Fitting a minibinder to a DUF503 protein

A phenylalanine sits in a loop of our target, a DUF503 domain-containing protein from Thermotogota, offering an aromatic ring among charged neighbours. The site also includes a hydrophobic isoleucine and a strand whose backbone is available for pairing.

Target sequence: MNKPVCCKYEVTLRVDGLFSLKSKRSLVGRLKTVLGTRWKVCVCESHRQDDLKYIGLTIAYLASTRNQAEDILHRLGVALEEESNGIIESSELSTC

Starting binder, 84 residues: SVRAALLRQLAEEAKTLSAEELLRLMDVKYAEAMEIKERASGEEAEEEVEFYAEQDNVLIKEVREARRRAAASGGSSGRFRIRR

The two are predicted to dock like this:
Amino acid sequence: MNKPVCCKYEVTLRVDGLFSLKSKRSLVGRLKTVLGTRWKVCVCESHRQDDLKYIGLTIAYLASTRNQAEDILHRLGVALEEESNGIIESSELSTC
Amino acid sequence: SVRAALLRQLAEEAKTLSAEELLRLMDVKYAEAMEIKERASGEEAEEEVEFYAEQDNVLIKEVREARRRAAASGGSSGRFRIRR
Repeated sequence: MNKPVCCKYEVTLRVDGLFSLKSKRSLVGRLKTVLGTRWKVCVCESHRQDDLKYIGLTIAYLASTRNQAEDILHRLGVALEEESNGIIESSELSTC
Repeated sequence: SVRAALLRQLAEEAKTLSAEELLRLMDVKYAEAMEIKERASGEEAEEEVEFYAEQDNVLIKEVREARRRAAASGGSSGRFRIRR
């Protein structure tokens, strides 16, 4: 009875050096492209849209097992920090 | 150069700070850079903001190191939360 795990990963990235909405839109667009193409996850900007110091994302994905869900979570975290040159301030994984 | 020496001094001082203290320091420096960008223009203002970016890169690295040390010691610093 291996059921797929439906995962919702909410993350708040701290990013610095953004002084305009244009620069933030560009970074968010790049993050969404990388996540959607290389990671095959669904992503949207879900919070902190008007805050130049933070990017709030919600990411959805499926995993075969809980162990795989957590492995994907950790790998996504590393990728987000590397691609944004930022720091995960907070995150939350919800499963169903 | 003077900026290089300041960056090295910042890195040394940052190693003594917790991740939380570093994040607060990053907020202070961002606010200072934002003031420069709002009140000034031209090459000198852009150079000051670029120096801020160099300082910020130093601090980001030190936050990651501080979190790594806390995780190695078994601390429950809340980078992740799992809810079921």

The binder's second and third helices gather around target Phe19 and Ile87, while a short strand near its tail pairs with target Ser91, Leu93 and Thr95. Every structure here, and every verdict on whether binding rises, falls or holds, is computed rather than measured. Each trial mutates the parent sequence, meaning the best binder so far.

Is p.Ile60Val bad news for binding? Prediction: no, binding rises, and this becomes the parent sequence. Binder position 60, in the third helix, rests against target Ile87 with either side chain. Valine keeps the branched, hydrophobic character with one carbon fewer, which may let the helices settle differently. Elsewhere, the backbone of binder Leu23 gains a hydrogen bond to target Arg14.

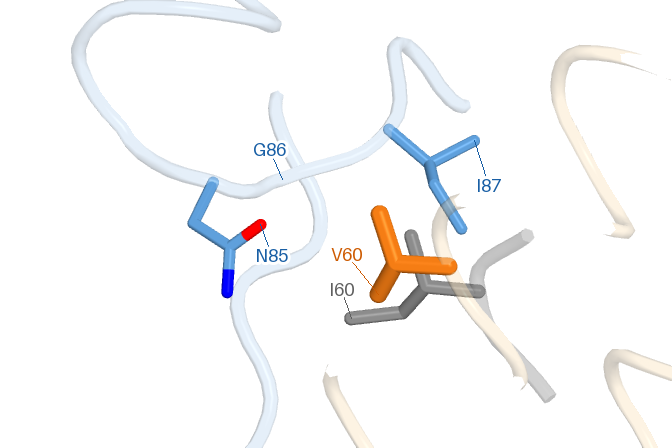
The p.Ile60Val site, with the old side chain gray, the new one orange, and target Asn85, Gly86 and Ile87 blue. Dashes in these pictures mark polar contacts in a single prediction; the text counts only contacts that most of the models share.

Should p.Arg79Leu be avoided? Prediction: not necessarily; it is about neutral, and the parent sequence stays. This binder strand position hydrogen-bonds to target Ser91 through its backbone both before and after. That may be why it can give up a positive charge at little cost.

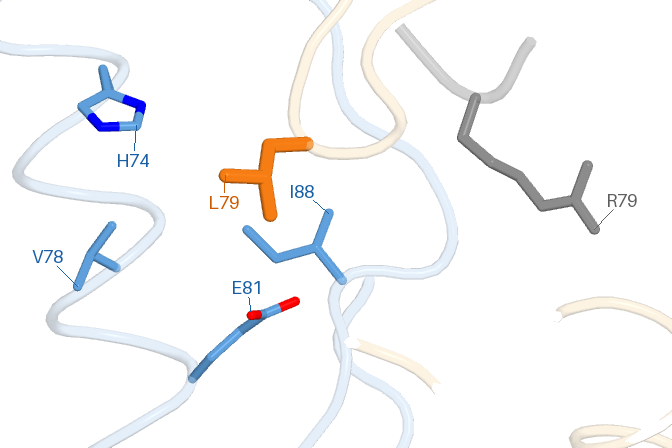
The p.Arg79Leu site near target His74, Val78, Glu81 and Ile88, with the old binder laid onto the new pose.

True or false: with p.Arg64Trp + p.Arg79Lys, the binder is expected to fall behind the parent sequence. Prediction: false; it binds better, and both mutations carry forward. In the third helix, Trp64 keeps arginine's hydrogen bond to the target Gly86 backbone and lays its broad ring against target Glu81 and Glu82. On the binder strand, Lys79 forms a salt bridge with target Glu81 and touches Ile88. Either change could supply the gain.

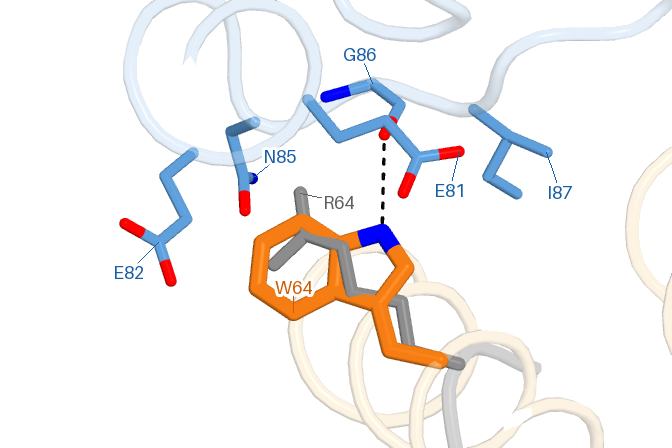
The p.Arg64Trp site beside target Glu81, Glu82, Asn85, Gly86 and Ile87.

Does p.Met26Tyr + p.Val60Thr + p.Phe80Tyr bring stronger binding? Prediction: no, it fares far worse, with no reliable placement on the target, and is dropped. In the parent sequence, Met26 and Val60 meet target Ile87, while Phe80 lies against target Tyr9, Leu73 and Ser91. Each mutation brings a hydroxyl into a largely hydrophobic contact, a plausible cost, though none can be singled out.

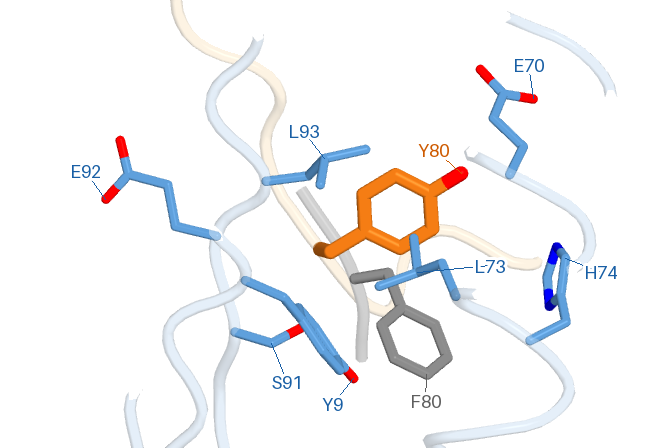
The p.Phe80Tyr site among target residues including Tyr9, Leu73, Ser91 and Leu93.

Does p.Asn57Ala + p.Trp64Tyr spell trouble for binding? Prediction: yes, binding suffers badly, and the parent sequence stands. Alanine cannot make the side-chain hydrogen bond from binder Asn57 to target Asn85, and tyrosine offers target Glu81 and Glu82 a smaller ring than tryptophan does. Both third-helix changes may matter, but the variant yields no trustworthy complex to inspect.

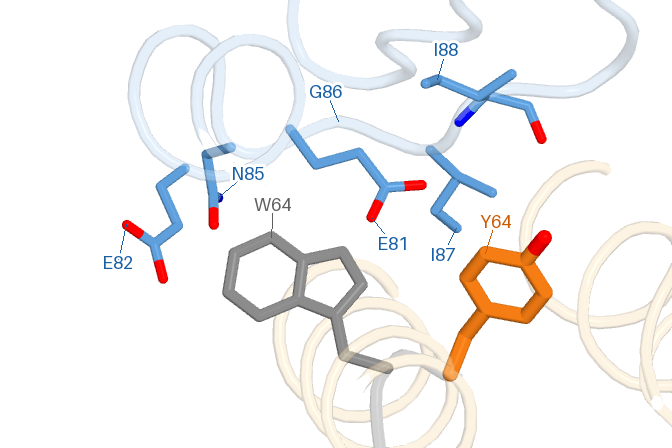
The p.Trp64Tyr site near target Glu81, Glu82 and Gly86, with the variant laid onto the earlier design's pose.

Should p.Ala33Gly be avoided in this parent sequence? Prediction: yes, binding drops sharply, so alanine stays. Binder Ala33, in the second helix, has no steady target contact here, and glycine only grazes target Phe19. Binder Tyr52 loses a hydrogen bond to the target Asp16 backbone, but other contacts appear. Glycine may loosen the helix; the contacts alone do not explain so large a fall.

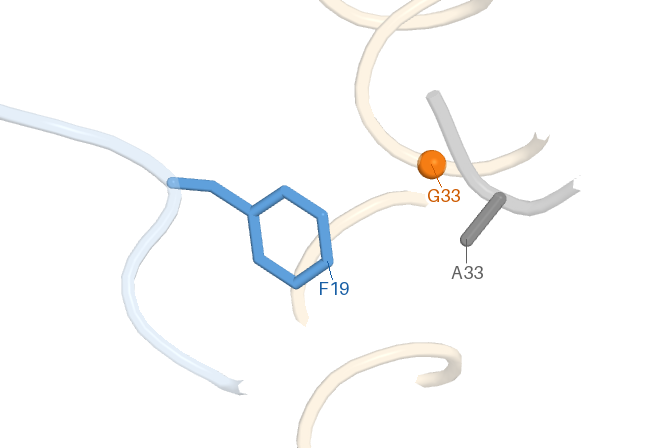
The p.Ala33Gly site next to target Phe19.

True or false: p.Asn57Ser weakens modelled binding. Prediction: true, it binds less well and is set aside. Serine still hydrogen-bonds to target Asn85, as asparagine does, so the contacts offer no clear explanation. Perhaps the shorter side chain fills this part of the interface less well.

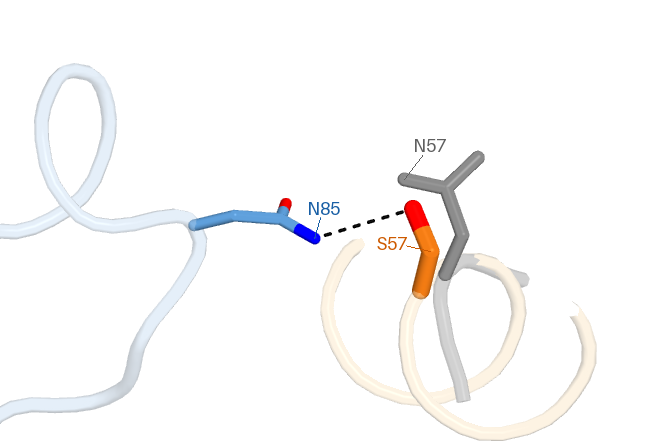
The p.Asn57Ser site next to target Asn85.

Does p.Leu23Val + p.Ile82Gly strengthen binding? Prediction: no; binding roughly matches the parent sequence, which is retained. Binder position 23, in the second helix, only brushes target Arg14 and Ile87 either way. On the strand, glycine gives up Ile82's packing against target Glu70 and Leu93, suggesting that this side chain contributes little.

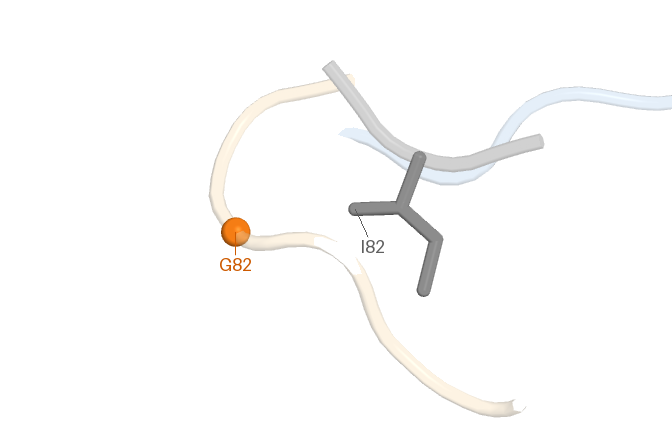
The p.Ile82Gly site, with the old binder laid onto the new pose and no target residue close enough to draw.

Is p.Val49Leu + p.Arg84Gln bad news? Prediction: no, binding rises, and both mutations join the parent sequence. In the third helix, Leu49 keeps valine's contact with target Phe19, and its longer reach may suit the ring. At the binder's tip, Arg84 sits near the likewise positive target Arg66, whereas neutral glutamine lightly touches that residue and target Thr95. Better packing, less repulsion or both could be responsible.

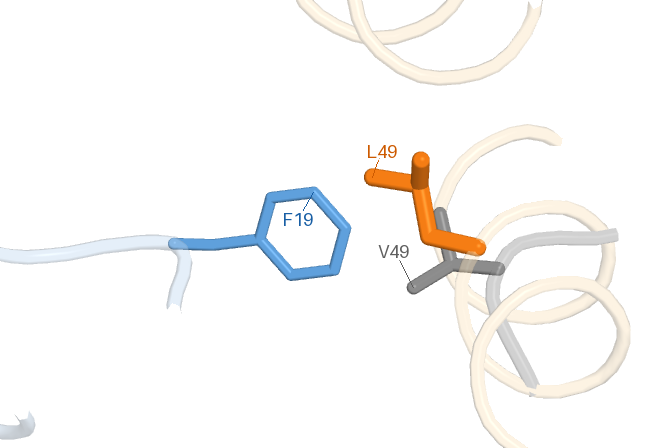
The p.Val49Leu site beside target Phe19.

Is p.Gln9Glu + p.Tyr30Gln + p.Asn57Ser one to avoid? Prediction: yes, binding drops, and nothing is kept. Binder position 9, in the first helix, makes no lasting target contact. In the second helix, Gln30 keeps tyrosine's contact with target Asp16 but loses Lys53. Binder Ser57 still bonds to target Asn85, yet it has already proved unfavorable alone in the models, so glutamine need not be the cause.

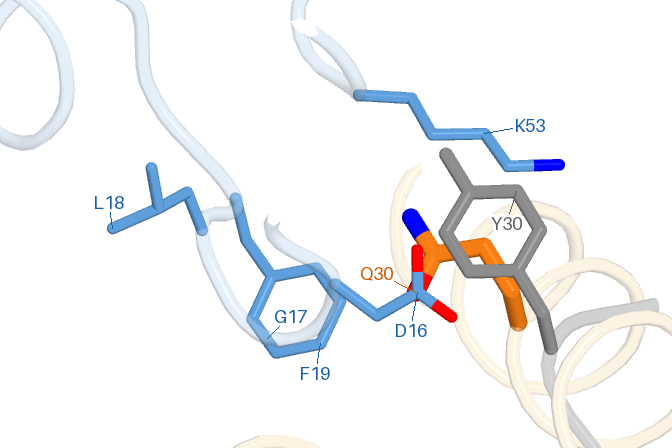
The p.Tyr30Gln site with target Asp16, Gly17, Leu18, Phe19 and Lys53.

True or false: p.Val63Leu + p.Trp64Arg + p.Lys79Arg lowers computed binding. Prediction: true, by a wide margin, so the parent sequence holds. Binder Leu63 still meets target Ile87, and binder Arg79 retains lysine's contacts with target Ser90 and Ser91. The clearest change is at binder position 64, where arginine bonds to the target backbone but loses the ring's packing against Glu81, Glu82 and Asn85. That loss is a reasonable suspect, though it is not tested alone.

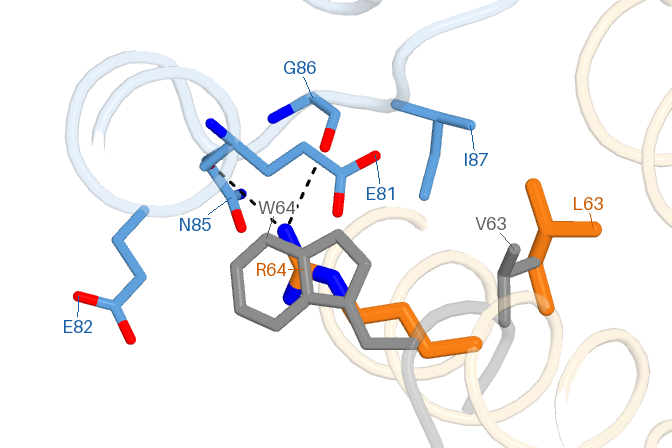
The p.Val63Leu + p.Trp64Arg sites with target Glu81, Glu82, Asn85, Gly86 and Ile87.

Does p.Tyr30Gln + p.Phe80Gln improve on the parent sequence? Prediction: no, binding weakens, and the pair is discarded. Binder Gln30 gains a hydrogen bond to the target Gly17 backbone. However, binder Gln80 only skims the patch of target Leu73, Ser91 and Leu93 that phenylalanine covers, and binder Tyr52 leaves target Phe19. The lost hydrophobic packing may outweigh the new bond.

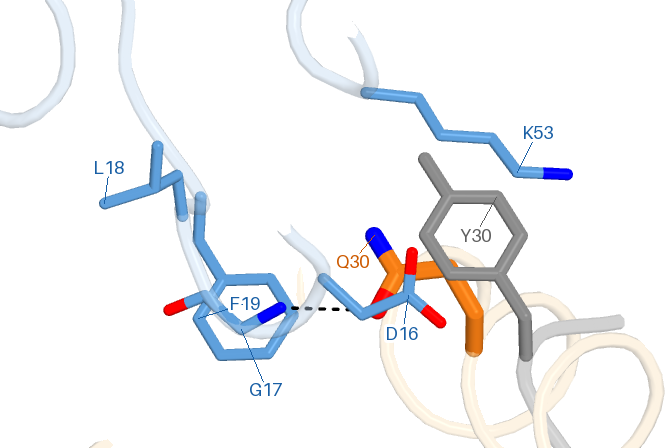
The p.Tyr30Gln site facing target Asp16 through Phe19 and Lys53.

Is p.Ser76Pro bad news for binding? Prediction: no, it is neutral news, and the parent sequence is unchanged. Neither residue makes a steady target contact from this binder loop, which seems able to accommodate proline's restricted backbone.

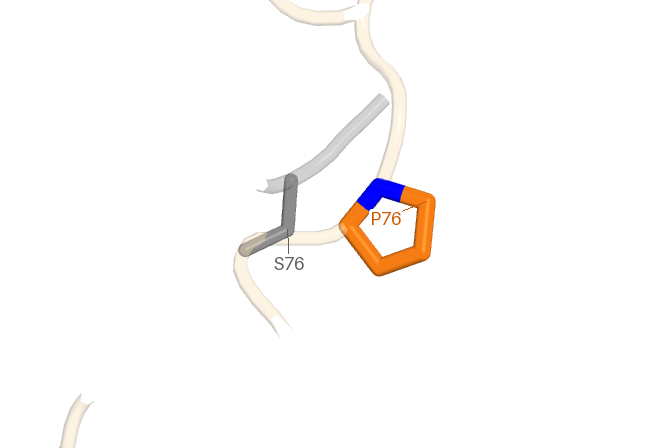
The p.Ser76Pro site, with no target residue near enough to draw.

Should p.Asp27Gln + p.Lys79Arg + p.Arg81Thr be avoided? Prediction: yes, binding drops steeply, and none is adopted. Binder Asp27, in the second helix, forms salt bridges with target Arg14 and Lys53; glutamine manages only a hydrogen bond to the lysine. Meanwhile, binder Arg79 gains a salt bridge with target Glu81, and binder Thr81 preserves the backbone pairing with target Ser91 and Leu93. Losing the negative charge is a likely cost, although the strand mutations may contribute.

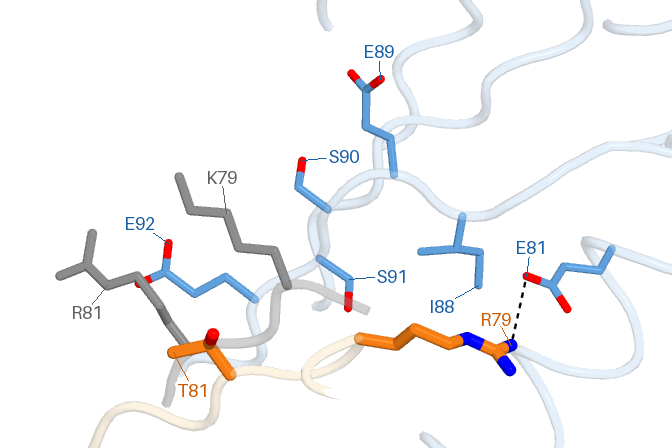
The p.Lys79Arg + p.Arg81Thr sites alongside target Glu81 and Ile88 through Glu92.

True or false: with p.Tyr30Gln + p.Ala33Gly + p.Asp56Ile, expected binding falls short of the parent sequence. Prediction: false; it binds better, and all three carry forward. In the third helix, Asp56 places a negative charge near target Asp16, whereas isoleucine removes that repulsion and nestles against target Asp16 and Gly17. Binder Gln30 trades tyrosine's contacts with target Asp16 and Lys53 for hydrogen bonds to the Gly17 and Leu18 backbone and contact with Phe19. Binder Gly33 has less contact with that ring than alanine does.

Since glycine fares badly alone and Gln30 appears earlier in losing combinations, it is tempting to credit Ile56. No trial isolates it, however, and the three may depend on one another.

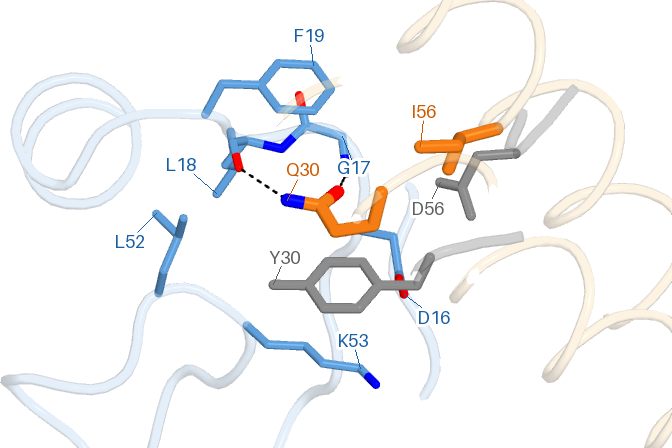
The p.Tyr30Gln + p.Asp56Ile sites with target Asp16 through Phe19, Leu52 and Lys53.

Does p.Gln30Tyr + p.Ile82Tyr bring stronger binding? Prediction: no, binding weakens, and the parent sequence remains. Binder Tyr30 leans on target Asp16, Phe19 and Lys53 but lacks glutamine's hydrogen bonds to the loop backbone. Binder Tyr82 bonds to target Arg66 and contacts Leu93 and Thr95, where isoleucine hardly engages. The added contacts may not repay the lost bonds, or the bulkier strand residue may carry its own cost.

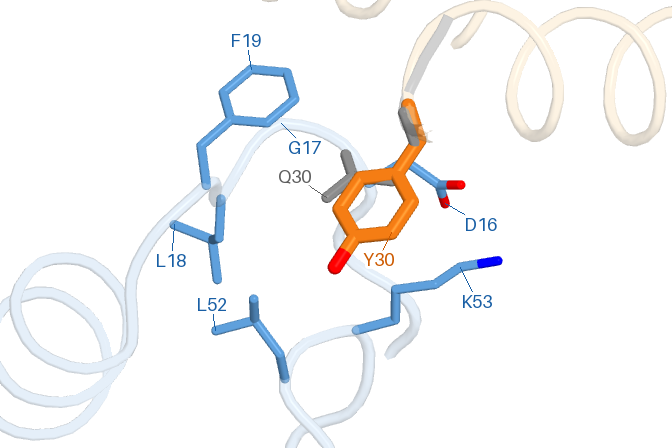
The p.Gln30Tyr site with target Asp16 through Phe19, Leu52 and Lys53.

Does p.Ala53Leu + p.Arg67Lys spell trouble? Prediction: yes, binding suffers greatly, and neither third-helix mutation is kept. Leu53 presses against target Gly17, which alanine only brushes, while binder Gln30 loses contact with target Phe19. Binder Lys67 swaps arginine's hydrogen bond to the target Ile88 backbone for a salt bridge with Glu81. Crowding at the loop or the missing bond could explain the decline.

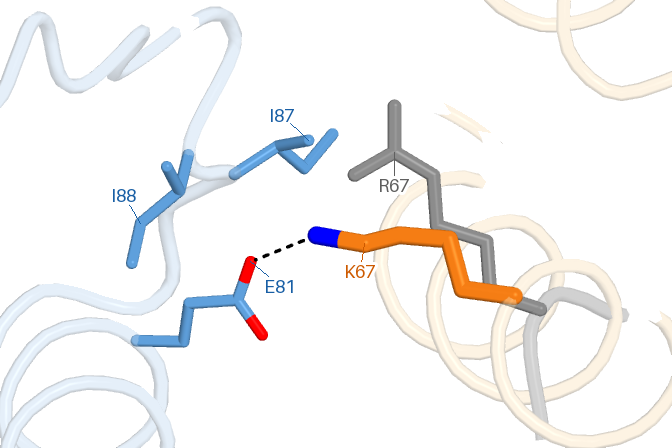
The p.Arg67Lys site beside target Glu81, Ile87 and Ile88.

The best design overall carries p.Tyr30Gln + p.Ala33Gly + p.Val49Leu + p.Asp56Ile + p.Ile60Val + p.Arg64Trp + p.Arg79Lys + p.Arg84Gln. It is predicted to bind far better than the starting binder, with a confidently modelled interface.

Final sequence: SVRAALLRQLAEEAKTLSAEELLRLMDVKQAEGMEIKERASGEEAEEELEFYAEQINVLVKEVWEARRRAAASGGSSGKFRIRQ

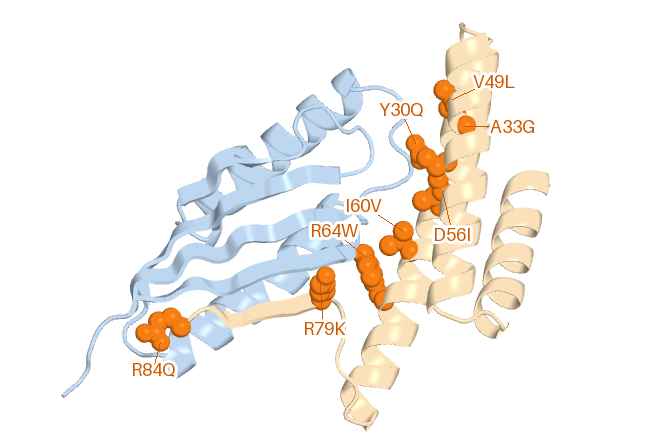
The whole final complex, with the target pale blue, the binder pale orange, and side chains that differ from the start as orange spheres.

So what does this target want? Around its Phe19, the predictions favor a largely hydrophobic cradle, formed by binder Met34, Lys37, Leu49 and Tyr52. Beside it, they favor a combination of Gln30, which bonds to the target's loop backbone, and uncharged Ile56 facing target Asp16. An acidic residue at binder position 27 complements target Arg14 and Lys53.

Around target Ile87, the favored binder residues are nonpolar Met26, Val60 and Val63, with valine preferred to isoleucine at 60. Nearby, the models favor Asn57 over serine, a broad tryptophan ring at 64, and Arg67 reaching the target backbone. The binder strand pairs through its backbone at 79, 81 and 83, while Phe80 covers target Leu73 and Leu93 and a neutral tip sits by target Arg66.

The predictions argue against polar replacements at the hydrophobic contacts, losing the charge at binder position 27, and extra bulk at 53, although each warning comes from combined mutations. Glycine at binder position 33 also calls for care: it belongs to the best design, yet on its own it sharply lowers predicted binding.